Engineering a nanobody against a cold shock domain protein

The nanobody covers the N-terminal segment of its target, a cold shock domain-containing protein from Piscirickettsiaceae, along with neighbouring β-strands and loops. This surface mixes nonpolar side chains with polar groups and exposed backbone.

Target sequence: MKNMKFQGKVLNWNDEKGFGFVEPNGGGKRAFVHIKAFKPRSRRPVNGEIIVYELVQDNNNRYKAENIQFARDARHLKKRSQAKKRQSLG

Starting nanobody (VHH) sequence: QVQLVESGGALVQPGGSLRLSCAASGFAVSERLMRWYRQAPGKEREWVAGMTADGALASYEDSVKGRFTISRDDARNTVYLQMNSLKPEDTAVYYCNVNLNRDYWGQGTQVTVSS

Here is the predicted structure of the unmutated complex.
């Protein structure tokens, strides 16, 4: 079932432990971000990076981000490749 | 006990407007994410709009952006969905939703957009 989506900026990323937070565009309460919630998992986030995520709320009223994608990667995937890039052997 | 009651669904012409209401009891709408979903005949239930607990942000499914507005009245413990510029593809049963320890749903309200 599809859930509500937001976009925001990664903050306080702890790369060793694989978590941080997202500050939503437009303000409001931050959500917890865990590396395992990234779909697809193509790379590790850095602070300041923009992500698109589904917002959920746990039993303690805390916000968590799920089904996370990088906004840059989402824009890349949306653009149909009109020019097929030849892979160079090298 | 948790209860959600939707109302305001009707038959309208394309281009028309409707305002749906979701009266909640058993919890405060100001404390939880509140969402609207819809289900068209033969299709799966899909998310339409949602609002954060503090009311600071709302989010919308792409096909309704700019046409639908979620709002709420904390004193009446009620969530609204203002639907403008209605199209036949908006025809569906509309459901209010909250997740507490599980998902709670109302019985739904039918919106039909037809000439």

All structures and binding outcomes here are computed predictions, not measurements. Residues are numbered sequentially along each chain, without an antibody numbering scheme. Each mutant is compared with the template, the best design so far, and every edit is in the binder.

1. The prediction for R32Y is a large loss of binding. In the template, Arg32 of CDR1 lies against target Gln57 and hydrogen bonds to the backbone of Gln57 and Asp58, as well as to Asn61. The mutant cannot be placed reliably on the target. A rigid phenol probably cannot reproduce the reach and multiple donor groups of arginine.

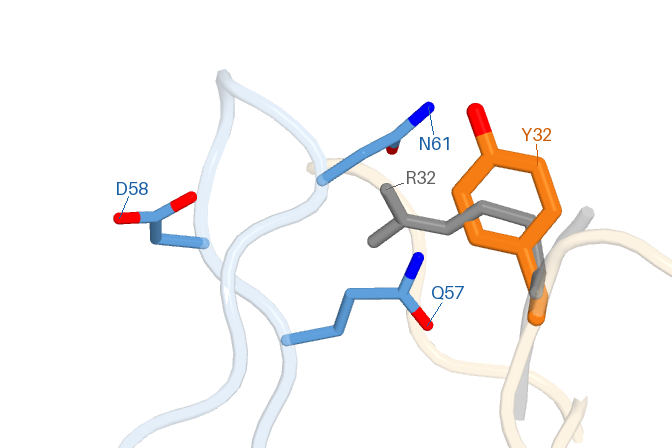
R32Y near target Gln57, Asp58 and Asn61, with the old side chain gray, the new one orange and target residues blue, as in all the close-ups. These views use one predicted model apiece and draw its polar contacts as dashes; the discussion ignores those that don't recur across predictions.

2. The modelled reading of R35N is a steep fall in affinity. Arg35, also in CDR1, rests against target Met4, and with asparagine no dependable complex emerges. The shorter, polar side chain may lack the length to cover the methionine.

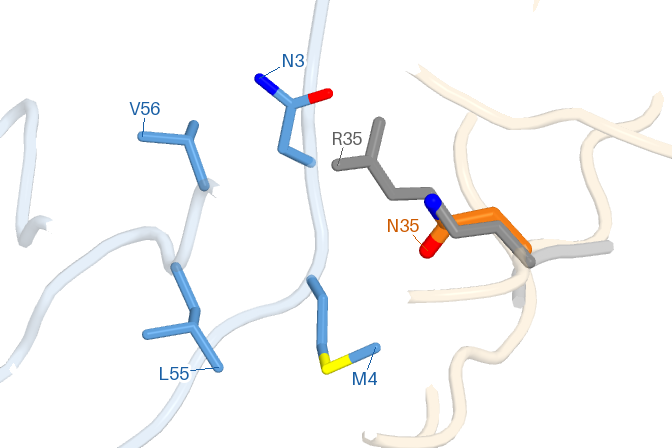
R35N with target Asn3, Met4, Leu55 and Val56.

3. Taken on its own, L100I appears binding-neutral in the model. Either isomer at this CDR3 position only grazes target Asn59, so branching seems to matter little. Binder Asn101 gains hydrogen bonds to Asn59, while binder Tyr37 loses contact with target Met1. The edit is not kept.

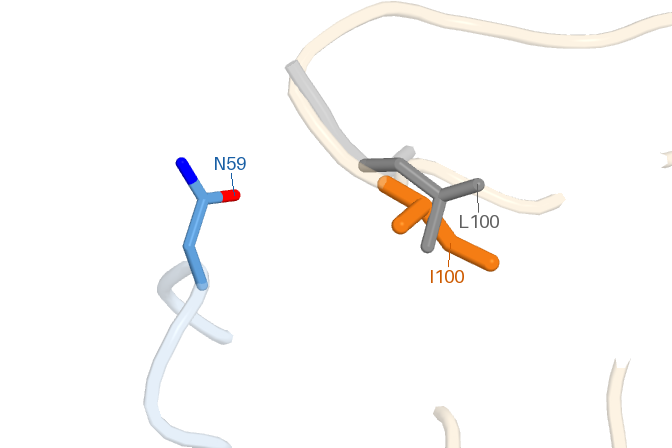
L100I beside target Asn59.

4. Once L33F is made, the predicted interaction is strengthened. Leu33 of CDR1 sits against target Leu55, Val56, Gln57 and Tyr63, with its backbone hydrogen bonded to Gln57. Phenylalanine retains all of this and also reaches Met4, suggesting that a flat ring fills this largely nonpolar site better. Elsewhere, binder Thr52 shifts from target Phe6 to Tyr63, and binder Asp54 gains hydrogen bonds to Tyr63. The bonds from binder Tyr37 to Asn3 and from binder Ala53 to Tyr63 are lost. This mutant becomes the template.

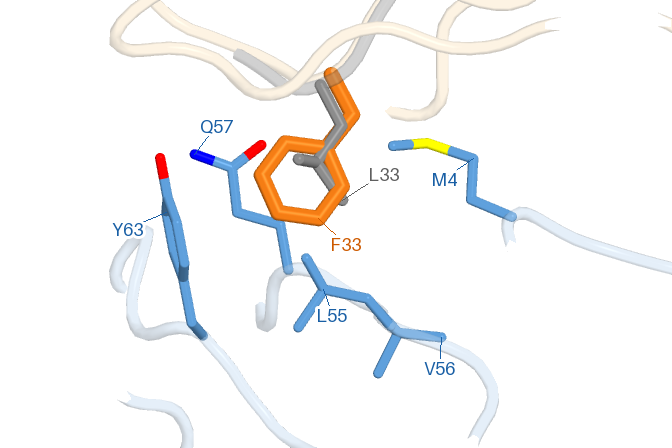
L33F among target Met4, Leu55, Val56, Gln57 and Tyr63.

5. The computed verdict on F33Y is a large loss. Phe33 is surrounded by target Met4, Leu55, Val56, Gln57 and Tyr63, and adding a hydroxyl leaves no trustworthy binding mode. The site may have no room beyond the tip of the ring, or no partner for a polar group at that point. Phe33 stays.

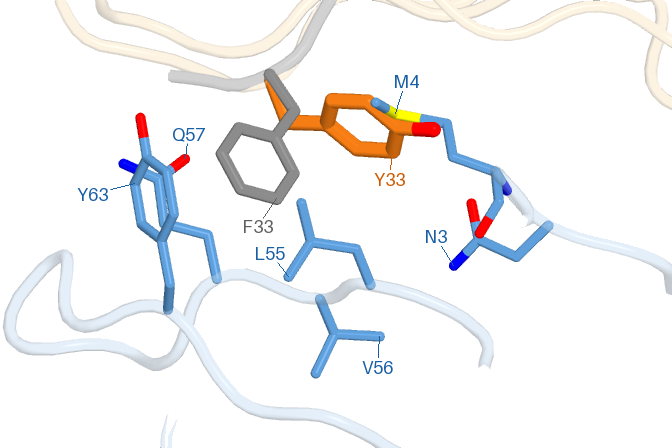
F33Y laid onto the template's pose, with target Met4, Leu55, Val56, Gln57 and Tyr63.

6. For L57I, the model points to much lower affinity. Leu57 of CDR2 makes nonpolar contact with target Phe6 and Pro24, whereas the mutant's position on the target is uncertain. Isoleucine is about as hydrophobic but branches nearer the backbone, so shape is the likely cause.

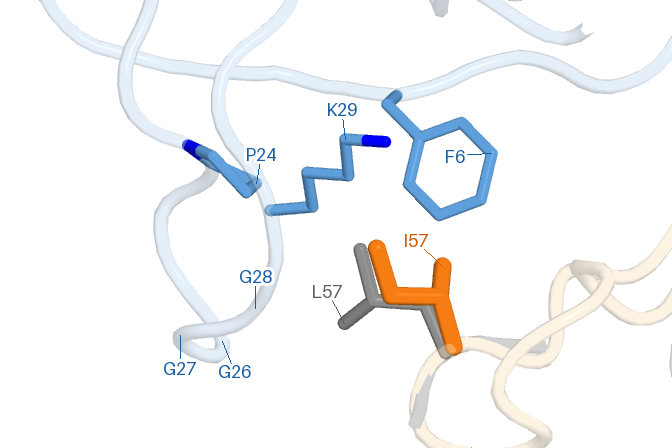
L57I laid onto the template's pose, near target Phe6, Pro24 and Gly26 through Lys29.

7. By itself, E31S is predicted neither to favor nor to disfavor binding. This CDR1 residue hydrogen bonds to target Gln57 through its backbone, which serine does equally well, so the acidic side chain seems dispensable. Binder Arg45 picks up contact with target Met1, without evident benefit. The template keeps Glu31.

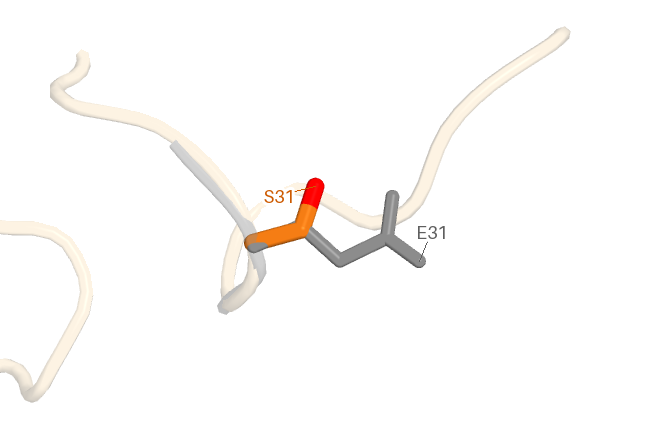
E31S, with no target residue close enough to be drawn.

8. With F33H in place, the modelled interaction grows stronger. Histidine preserves the contacts of Phe33 with target Met4, Leu55, Val56, Gln57 and Tyr63, including the backbone bond to Gln57, and adds a hydrogen bond to the backbone of Val56. A compact ring with a well-placed nitrogen plausibly supplies both packing and polar recognition, where the longer tyrosine could not. Binder Arg32 also gains a hydrogen bond to Gln57, while binder Arg45 and Thr52 contact target Met1 and Phe6, respectively. His33 is carried forward in the new template.

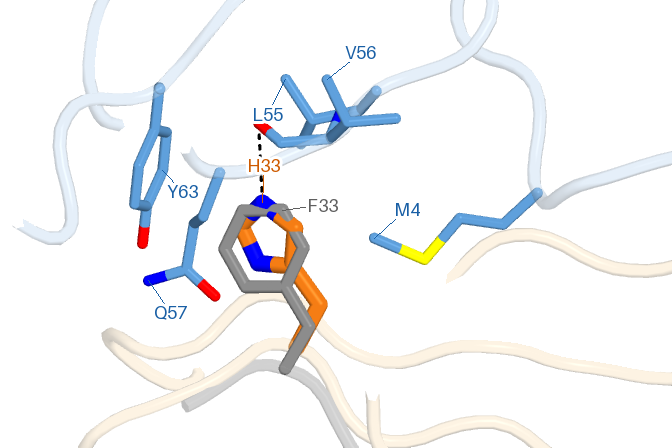
F33H among target Met4, Leu55, Val56, Gln57 and Tyr63.

9. The prediction for G50E is a severe loss of binding. Gly50 of CDR2 lies just within reach of target Met4, and the mutant finds no convincing fit. Glutamate probably forces bulk and charge into a tight space. A residue with little contact is therefore not necessarily free to vary.

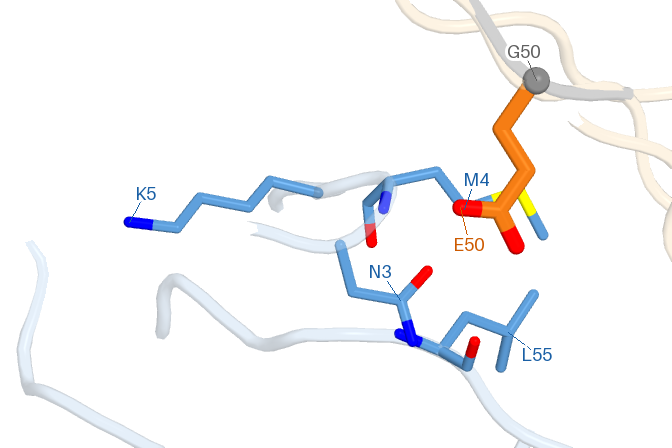
G50E laid onto the template's pose, with target Asn3, Met4, Lys5 and Leu55.

10. S59Q is expected to reduce affinity sharply. Ser59 of CDR2 hydrogen bonds to the backbone of target Lys5 and lies against Phe6. With glutamine, the complex cannot be modelled with assurance. The amide can form hydrogen bonds too, but it probably extends too far to replace the short hydroxyl.

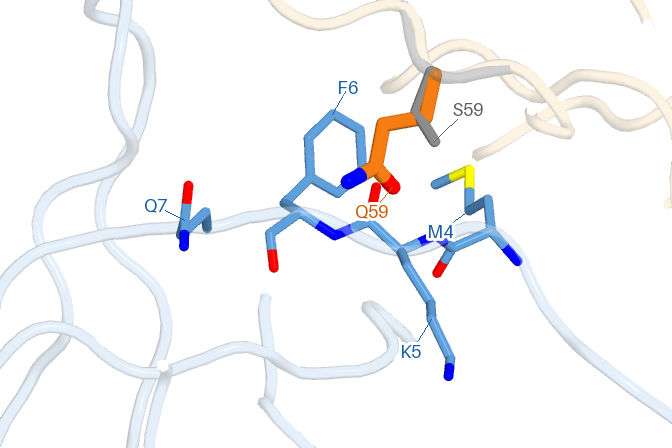
S59Q laid onto the template's pose, with target Met4, Lys5, Phe6 and Gln7.

11. On its own, D54Y appears strongly to disfavor binding in the model. Asp54 of CDR2 hydrogen bonds to target Tyr63 through both backbone and side chain, and the mutant has no well-defined placement. Tyrosine removes the carboxylate acceptor, and its bulk may also disturb the loop.

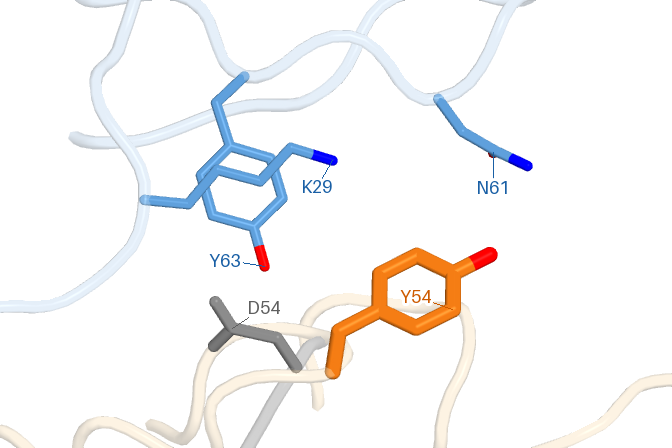
D54Y laid onto the template's pose, with target Lys29, Asn61 and Tyr63.

12. After S59G, the predicted interaction is badly undermined. Glycine loses the serine's hydrogen bond to target Lys5 and only brushes Phe6, and binder His33 loses its bond to the backbone of target Val56. Since removing the side chain is costly, as is lengthening it, serine seems to contribute a specific contact beyond simply being small.

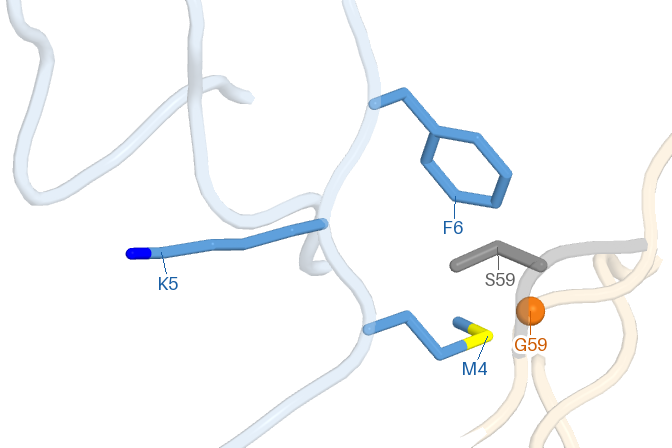
S59G with target Met4, Lys5 and Phe6.

13. The computed result for R32S is a major loss. Arg32 now hydrogen bonds to target Gln57, Asn61 and the backbone of Asp58, while lying along Gln57. The serine mutant yields no reliable arrangement. Tyrosine and serine differ greatly in size yet fare alike, which suggests that the long, guanidinium-tipped chain is what counts.

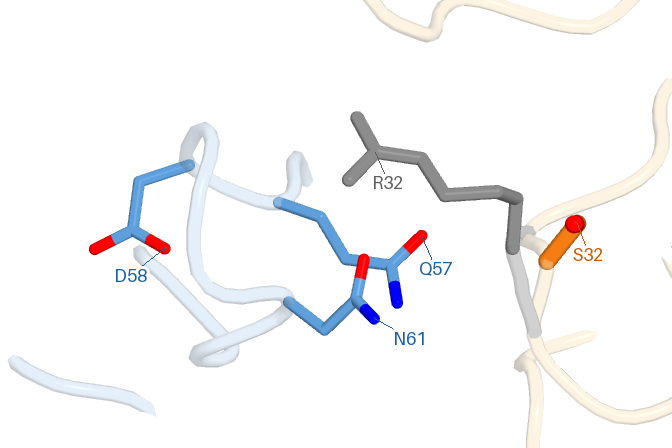
R32S laid onto the template's pose, with target Gln57, Asp58 and Asn61.

14. For A53R, the likely result is far lower affinity, according to the model. In the current template, Ala53 of CDR2 nestles against target Tyr63 and hydrogen bonds to it through the backbone. The mutant does not settle into a credible complex, perhaps because a long, charged side chain prevents this close approach.

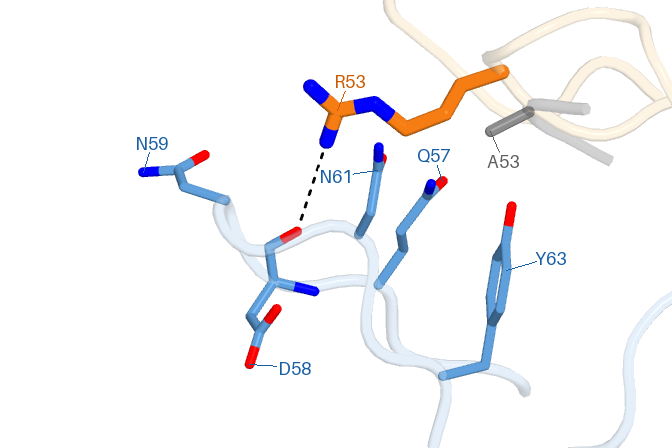
A53R near target Gln57, Asp58, Asn59, Asn61 and Tyr63.

15. Considered alone, S59I is predicted to disfavor binding heavily. Isoleucine might seem suited to target Phe6, but it lacks the hydroxyl with which serine engages the backbone of Lys5, and its binding mode remains unresolved. Together with the glutamine and glycine mutants, this implies a need for a hydrogen-bonding group on a short side chain.

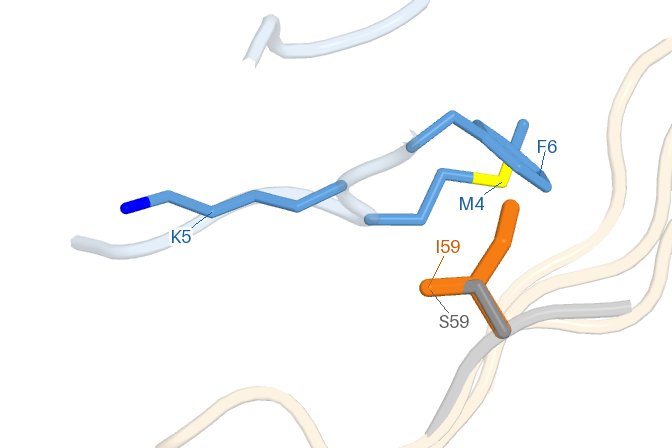
S59I laid onto the template's pose, with target Met4, Lys5 and Phe6.

16. Once T52E is made, the modelled interaction is greatly weakened. Thr52 of CDR2 touches the rings of target Phe6 and Tyr63, while the mutant cannot be positioned with any certainty. A longer side chain bearing a negative charge is probably a poor match for these aromatic neighbours.

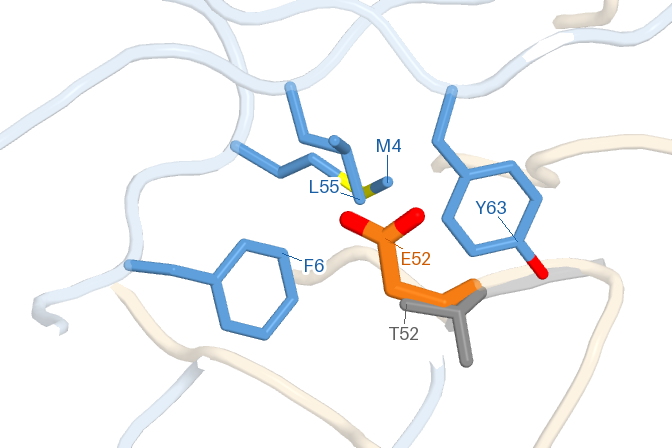
T52E laid onto the template's pose, with target Met4, Phe6, Leu55 and Tyr63.

17. The prediction for N101K is no real change in binding. Asparagine and lysine at this CDR3 position both make only glancing contact with target Asn59, which may explain the tolerance. Binder Leu57 loses contact with target Gly26 at no apparent cost. The edit is not adopted.

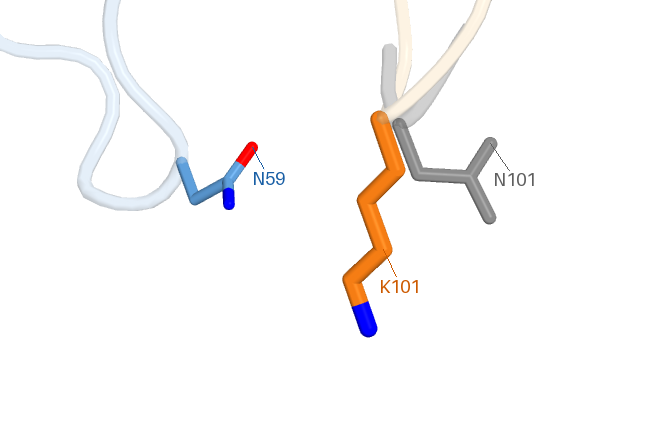
N101K beside target Asn59.

The best design is the mutant from step 8, which differs from the start only by L33H, reached through phenylalanine. Its interface is modelled with confidence, and its predicted binding is far better than that of the starting nanobody.

Final nanobody sequence: QVQLVESGGALVQPGGSLRLSCAASGFAVSERHMRWYRQAPGKEREWVAGMTADGALASYEDSVKGRFTISRDDARNTVYLQMNSLKPEDTAVYYCNVNLNRDYWGQGTQVTVSS

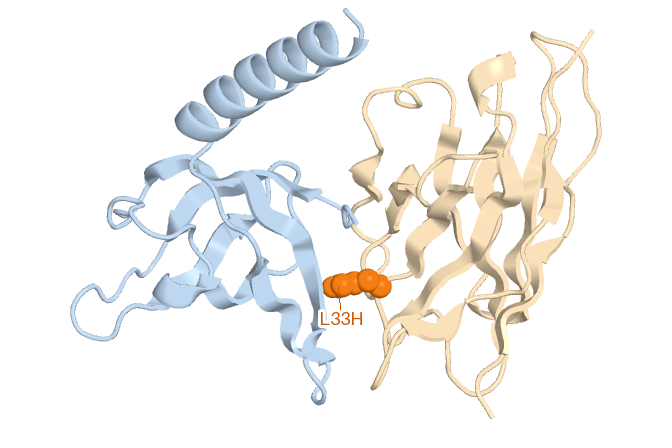
The final complex, with the target pale blue, the binder pale orange and the side chain that differs from the start as orange spheres.

Against this target, the predictions favor an interface carried by CDR1 and CDR2. Binder position 33 is best served by a compact ring that fits among target Met4, Leu55, Val56, Gln57 and Tyr63 and can hydrogen bond to the Val56 backbone: histidine leads, followed by phenylalanine and then leucine. Arginine is favored at position 32 for target Gln57, Asp58 and Asn61, and at position 35 for target Asn3 and Met4.

In CDR2, the preference is for glycine at 50, small residues at 52 and 53 and aspartate at 54 around target Tyr63, leucine at 57 against target Phe6 and Pro24, and serine at 59 for the target's Lys5 backbone. Binder framework residues Tyr37, Arg45, Trp47 and Trp105 cover the target's N-terminus, and binder Asp62 forms a salt bridge with target Lys78, although none of these is tested. Binder positions 31, 100 and 101 tolerate the edits tried, without gain. The predictions argue against tyrosine at 33, replacing either CDR1 arginine, adding bulk or charge at 50 and 52 through 54, β-branching at 57, and losing the hydroxyl at 59.